The site on this HIT family protein poses a mixed chemical problem: a binder has to cover aromatic and small nonpolar side chains on a helix while accommodating nearby acids, bases and exposed backbone. The binder is an antibody Fv, and numbering runs sequentially along each chain. All structures and shifts in binding here come from computation, not experiment.

Target: MTDFSLHPQLEADCHWVGRLENCQILLHHNAGVPWYIVVPETAAGELHEMGMAERADVDWVLDAMARFIKHHHGSERINLGAIGNRVPQLHIHVIGRSEGDPCWPDAVWGHLPEGPAWSEAAIEAIRQQAPVEA

Starting Fv: VH: QVQLVQSGAEVKKPGSSVKVSCKASGGTFLKFFIHWVRQAPGQGLEWMGIIRVISGRTYYNQRFKGRVTITADESTSTAYMELSSLRSEDTAVYYCARSDYDPYYDSEMDVWGQGTLVTVSS VL: DIVMTQTPLSLSVTPGQPASISCRSSQSLPTNSPFLYLHWYLQKPGQSPQLLIYEISNRASGVPDRFSGSGSGTDFTLKISRVEAEDVGVYYCMQSRLRPFTFGQGTKLEIK

Here is the predicted structure of the unmutated complex.
């Protein structure tokens, strides 16, 4: 068994999309915005605690996901955040934003209302199109 | 312009190991992905594995069942592929190839080494 | 593993005539993505492989415009509008969607 396991709250809140390099890729269940979460398979609790080599892989993953989100969802901007106050396992939100989304121009955290779920077809399309492996 | 120069041909006995080197010049070696691809005589191309130089992260084709080890030495801008427990069917030309660190180009092999013939015979 | 199947495996072409090589993947490859995972390589006699077409349809540096790539889903095609003597060699498609990356069997192009 691997040493790494995903925090239970992230499992509860998200659909699993796949794996890219040293990261698991999740999709938040609220489809109000394209809300992805990148979870590095690391013991580090925050980004600044990672060594440069490990961080380079994470930076590459963040770039790939940002490009995917803009292309697949047509997002105008990307918001990034690592907010470990409730879930201390290192995870980085990568969120597609556009004017007219439910909480524009505010940050999603604390402001996004309960929204629709992703359909199974939408989740499967994301799994097929995103730069991930099963 | 990036160039990859490989070590010379080797003749090996079954059960031994071989380590092929791939020295890069030009570009920024830390930003390379280095692939290894082999070609048995008269046969097609077979992808063996990849290393991301900056992190040392590797992925190996399961077909080789742990007989392949890929490493990189930043100080000499050199990647290595070691194949252990050699068999006669491992006789092939072994190529290294580079792809860029960019997400769009991480999988296309745009620069290739000249190839290294490894002959496995008793 | 994704299996890549090329047809034909061998092709003999009169100079100046077109050639077409087919590549089929055992799984659909994304074509509605910023990342495209189908590439073509040419291995001329006695040489290392060289990148010919990347990401379905983009010619690598120095590749003449008589080469073109197209396709979607599971079906991809390399075309040469007018074959020249320098085009002799073995053409391989490769998928990079899932590791291990896999090549087609190769198509040997000869001049007759």
């Amino acid at each position: 068994m691997t040493d790494f396991s995903l925090h239970p709250q992230l499992e509860a809140d998200c659909h699993w999309v796949g794996r890219l390099e040293n990261c698991q890729i999740l999709l938040h269940h609220n489809a109000g915005v394209p809300w992805y979460i990148v979870v590095p398979e690391t013991a580090a609790g925050e980004l600044h605690e990672m060594g440069m080599a490990e961080r380079a892989d994470v930076d590459w993953v963040l770039d790939a996901m940002a490009r995917f989100i803009k292309h697949h969802h047509g997002s105008e901007r990307i918001n990034l955040g690592a907010i470990g106050n409730r879930v201390p396992q290192l995870h980085i939100h990568v969120i597609g934003r556009s004017e007219g989304d439910p909480c524009w121009p505010d940050a999603v955290w604390g402001h996004l209302p309960e929204g629709p779920a992703w359909s199974e077809a939408a989740i499967e399309a994301i799994r097929q199109q995103a730069p991930v492996e099963a | 312009q990036v160039q990859l120069v490989q070590s010379g041909a080797e003749v090996k006995k079954p059960g031994s190991s071989v380590k092929v080197s791939c020295k890069a010049s030009g570009g920024t070696f830390l930003k390379f992905f280095i692939h290894w691809v082999r070609q048995a005589p008269g046969q097609g191309l077979e992808w063996m594995g990849i290393i991301r130089v900056i992190s040392g992260r590797t992925y190996y084709n399961q077909r080789f069942k742990g007989r392949v080890t890929i490493t990189a030495d930043e100080s000499t801008s050199t990647a290595y592929m070691e194949l252990s427990s050699l068999r006669s069917e491992d006789t092939a030309v072994y190529y290294c190839a580079r792809s860029d660190y960019d997400p769009y180009y991480d999988s296309e092999m745009d620069v290739w080494g000249q190839g290294t013939l490894v002959t496995v015979s008793s | 593993d994704i299996v890549m199947t090329q047809t034909p495996l061998s092709l003999s072409v009169t100079p100046g005539q077109p050639a077409s090589i087919s590549c089929r993947s055992s799984q659909s490859l994304p074509t509605n993505s910023p990342f495209l995972y189908l590439h073509w390589y040419l291995q001329k006699p006695g040489q290392s492989p060289q990148l010919l077409i990347y990401e379905i349809s983009n010619r690598a540096s120095g590749v003449p415009d008589r080469f073109s790539g197209s396709g979607s889903g599971t079906d991809f095609t390399l075309k040469i509008s007018r074959v020249e003597a320098e085009d002799v060699g073995v053409y391989y498609c490769m998928q990079s969607r899932l590791r291990p990356f896999t090549f087609g069997q190769g198509t040997k192009l000869e001049i007759k």

The first mutant is VL S33Q/R97I, and its predicted affinity falls far below that of the start. VL S33 hydrogen-bonds to the backbone of target Q129, and VL R97 to that of target R127 and V132. Isoleucine has no side-chain donor and glutamine may overshoot, but the mutant has no reliable bound structure to check this against.

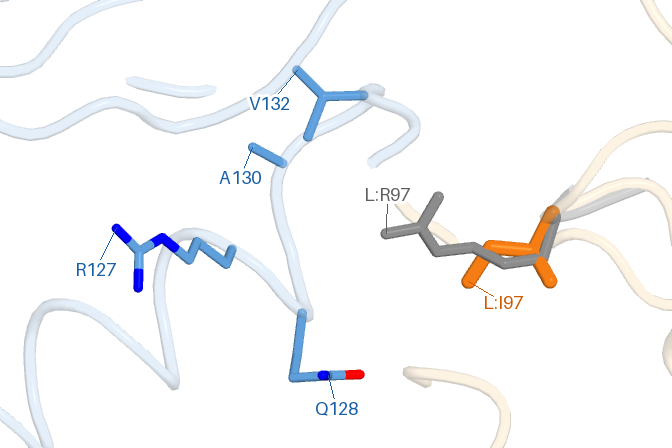
VL R97I is overlaid on the starting pose near target R127, A130 and V132, with the old side chain gray, the new one orange and target residues blue. Throughout, dashed lines are the polar contacts of just the one model drawn; the text follows the consensus of the predictions, so the two can differ.

VH R52F with VL P34S is strongly disfavored by the calculation. VH R52 forms a salt bridge with target D57, hydrogen-bonds to the A56 backbone and lies against W60, while VL P34 rests on target F68 and H71. The new geometry is uncertain, but phenylalanine could at most replace arginine's packing, and serine offers less nonpolar surface than proline.

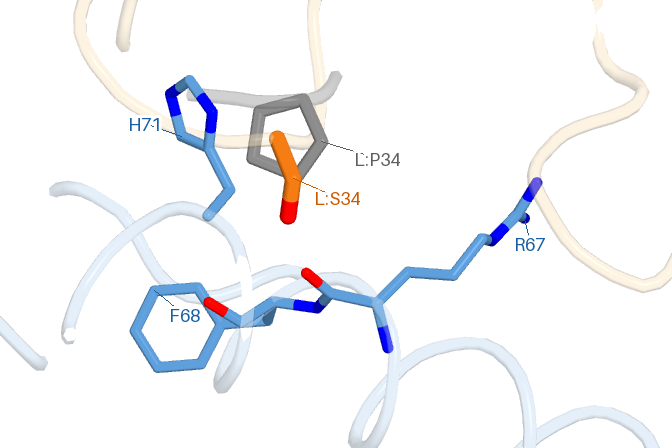
VL P34S is shown with target R67, F68 and H71.

With VH S99A/Y101D, predicted affinity rises, and this becomes the current lead. VH 99 has no lasting target contact as either residue. VH 101 bonds to target W60 through its own backbone, so the bond survives loss of the ring. A new hydrogen bond between VL N32 and target H71 may help, though neither change can be credited alone.

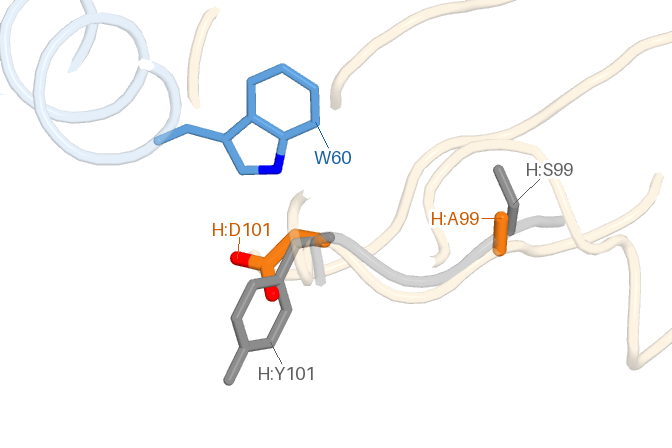
VH S99A/Y101D is shown with target W60.

VH R52Y/Y104G is far inferior to the current lead by the score and cannot be placed reliably on the target. Tyrosine lacks the charge that pairs VH R52 with target D57, and glycine removes the VH Y104 ring lying against target R67. Either loss could matter, as could a more flexible CDR-H3.

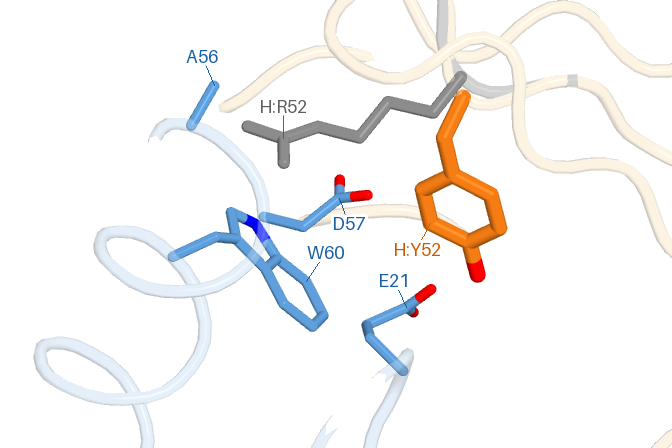
VH R52Y is overlaid on the earlier pose beside target A56, D57 and W60.

For VH R52V with VL P34S, predicted affinity is much lower. No dependable complex emerges, but valine is too short and nonpolar to reproduce the bonds to target A56 and D57. The serine again replaces a proline that sits against target F68 and H71 and probably stiffens CDR-L1.

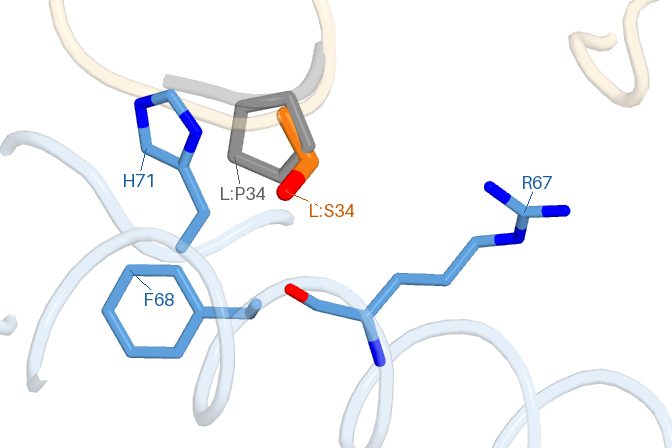
VL P34S is superimposed on the earlier pose near target R67, F68 and H71.

Combining VH R57H with VL F35L makes predicted affinity fall sharply. In the current lead, VH R57 sits near the like charge of target R19, but it also forms a salt bridge and a backbone hydrogen bond with target E21 and touches N22 and D57. VL F35 covers target A64, F68 and P131. Both replacements plausibly lack the reach, although their placement is unresolved.

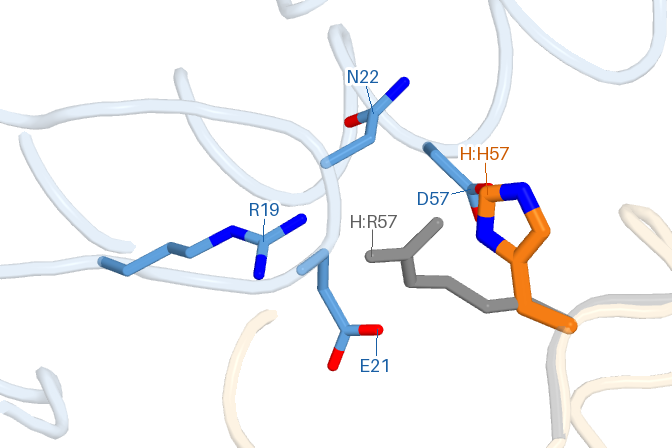
VH R57H is overlaid on the earlier pose among target R19, E21, N22 and D57.

VL P30N/Y37W is heavily disfavored by the calculation. Asparagine keeps the proline's contact with target Q129 and adds packing and a backbone hydrogen bond at Q128. Tryptophan settles against target P131, which tyrosine only grazes. VL S33 gains contact with target Q129, but both it and VL N32 lose their hydrogen bonds to target H71. The local gains seem to cost the loop a better arrangement.

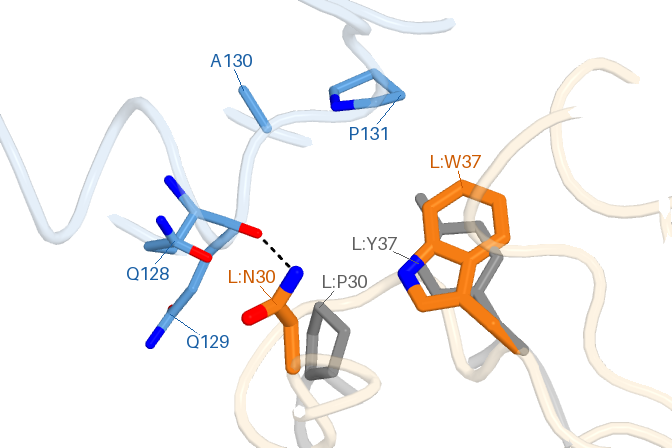
VL P30N/Y37W is shown with target Q128, Q129, A130 and P131.

Predicted affinity decreases steeply for VH P103F with VL R97I, and the binding mode is uncertain. VH P103 nestles against target W60, D63 and A64, where a phenyl ring may be too bulky. Isoleucine also cannot supply the hydrogen bond from VL R97 to the backbone of target V132.

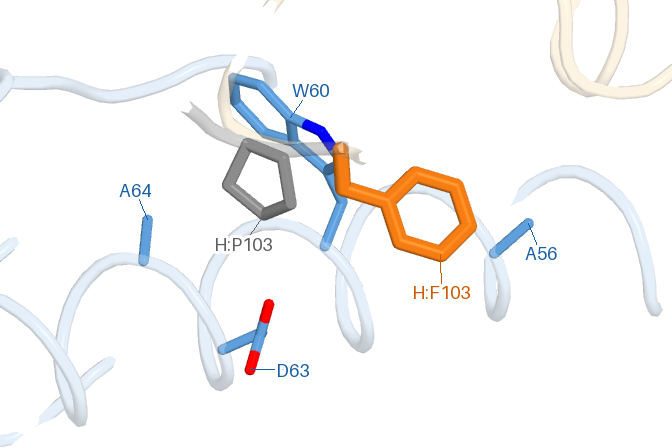
VH P103F is overlaid on the earlier pose beside target W60, D63 and A64.

VH D100E/E108I is favored by the calculation, and both changes are carried forward. Neither position holds a steady contact with the target before or after. Elsewhere, VL F35 gains packing against target R67, while VH F33 loses contact with target W60 and VH I54 with target A56. These shifts do not clearly explain the gain, which might reflect the shape of CDR-H3 or the removal of a negative charge.

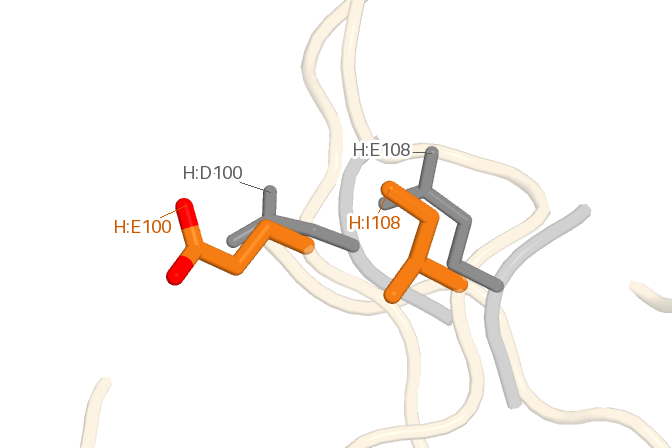
VH D100E/E108I is shown with no target residue near enough to draw.

VH R52M/Y104D has far lower predicted affinity than the current lead. Methionine is long like arginine but cannot replace its polar bonds to target A56 and D57. Aspartate might in principle pair with target R67, which VH Y104 lies against, but there is no trustworthy structure to support that.

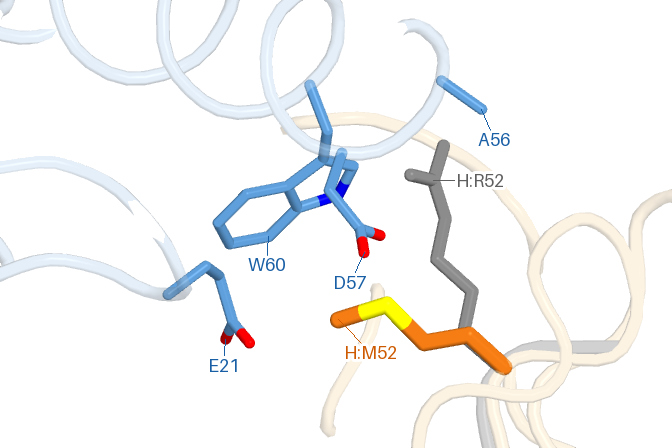
VH R52M is superimposed on the earlier pose near target A56, D57 and W60.

By the score, VL S33I/R97H is greatly inferior. VL S33 now bonds to target H71 through its own backbone and to the target Q129 backbone through its hydroxyl, while VL R97 reaches the backbone of target A130 and V132. The mutant's pose is unsettled, but losing the hydroxyl and shortening the basic side chain probably undermine this network.

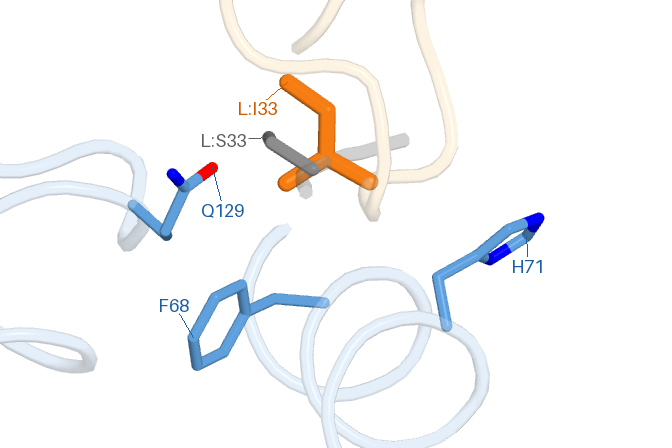
VL S33I is shown with target F68, H71 and Q129.

With VH S55V/R57Y, predicted affinity falls a long way, and no convincing complex is found. VH S55 touches target A53 and hydrogen-bonds to D57, a bond that valine's side chain cannot make. Tyrosine gives up the salt bridge from VH R57 to target E21, so both acids probably lose a partner.

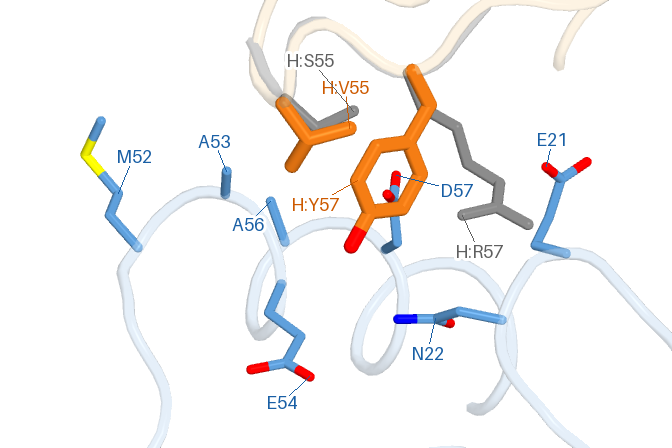
VH S55V/R57Y is overlaid on the earlier pose near target E21, N22, A53 and D57.

The calculation strongly disfavors VH R57M with VL R97S. Methionine might preserve some packing but has no charge for target E21, and serine is probably too short to reach target A130 and V132. This is inferred from the old contacts, since the new ones cannot be assigned.

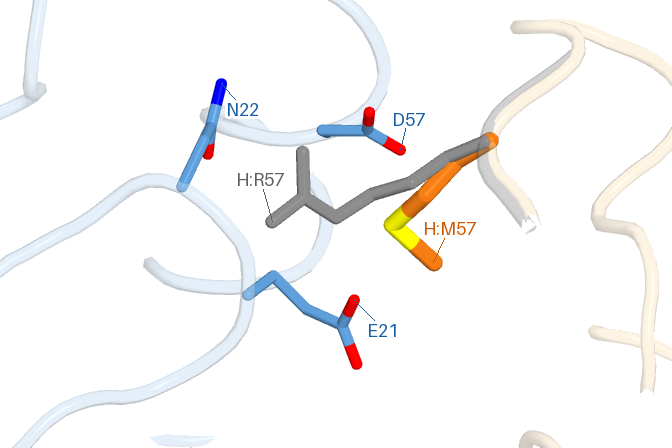
VH R57M is superimposed on the earlier pose beside target E21, N22 and D57.

For VH Y104E with VL P34V, predicted affinity increases, making it the current lead. The glutamate only brushes target R67, where tyrosine packs, so a direct salt bridge from it does not explain the gain. Valine keeps the proline's contacts with target R67 and H71, drops F68, and adds a hydrogen bond from its backbone to H71. That bond may help offset losses elsewhere: VH D106 leaves target W60, and VL P30 and N32 lose interactions with target Q129. The contributions of the two changes cannot be separated.

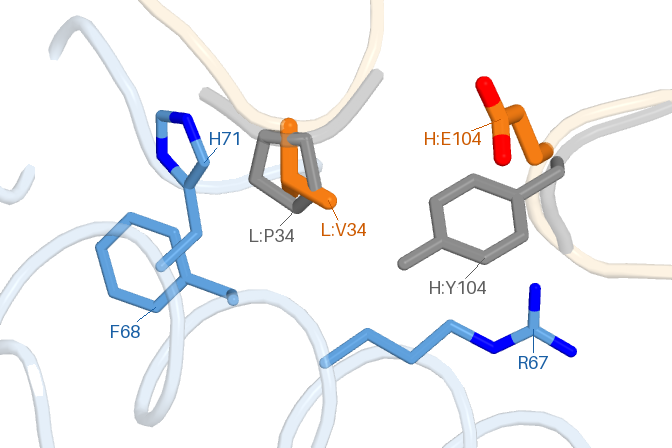
VH Y104E and VL P34V are shown with target R67, F68 and H71.

The best design overall carries VH S99A/D100E/Y101D/Y104E/E108I and VL P34V. Its predicted affinity is far higher than that of the start, and its interface is modelled with confidence.

Final Fv: VH: QVQLVQSGAEVKKPGSSVKVSCKASGGTFLKFFIHWVRQAPGQGLEWMGIIRVISGRTYYNQRFKGRVTITADESTSTAYMELSSLRSEDTAVYYCARAEDDPEYDSIMDVWGQGTLVTVSS VL: DIVMTQTPLSLSVTPGQPASISCRSSQSLPTNSVFLYLHWYLQKPGQSPQLLIYEISNRASGVPDRFSGSGSGTDFTLKISRVEAEDVGVYYCMQSRLRPFTFGQGTKLEIK

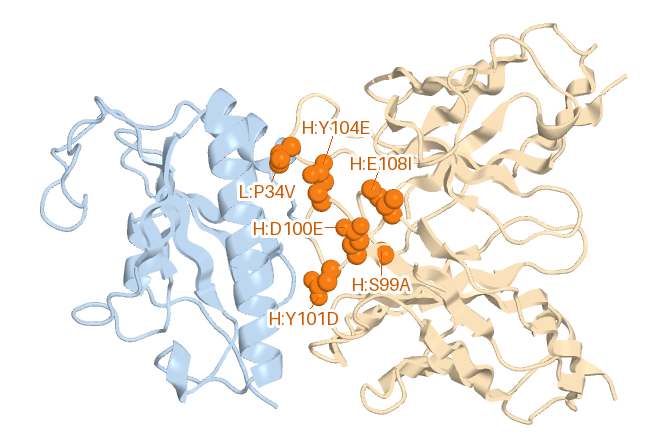
The final complex shows the target in pale blue and the binder in pale orange, with side chains that differ from the start as orange spheres.

Against this target, the predictions favor long, positive side chains facing the acids: VH R52 at target D57, VH R57 at target E21, and the untested VL R99 at target E21 and E133. They also favor keeping small hydroxyl groups at VH 55 and VL 33, and a long donor at VL 97 for the backbone of target A130 and V132. Along the helix, the best model places compact VH P103 against target W60 and A64, VL V34 against target R67 and H71, and aromatic VL F35 among target A64, R67 and P131. VH D102 supplies the salt bridge to target R67.

The room for change lies mainly in CDR-H3 side chains that make little or no target contact. The predictions argue against trading the interface arginines for neutral residues, or adding bulk at VH 103 or VL 37. Every mutant here carries two changes, so these preferences are inferences, best supported at VH R52, VH R57 and VL R97, where every replacement tried accompanies a large fall in predicted affinity.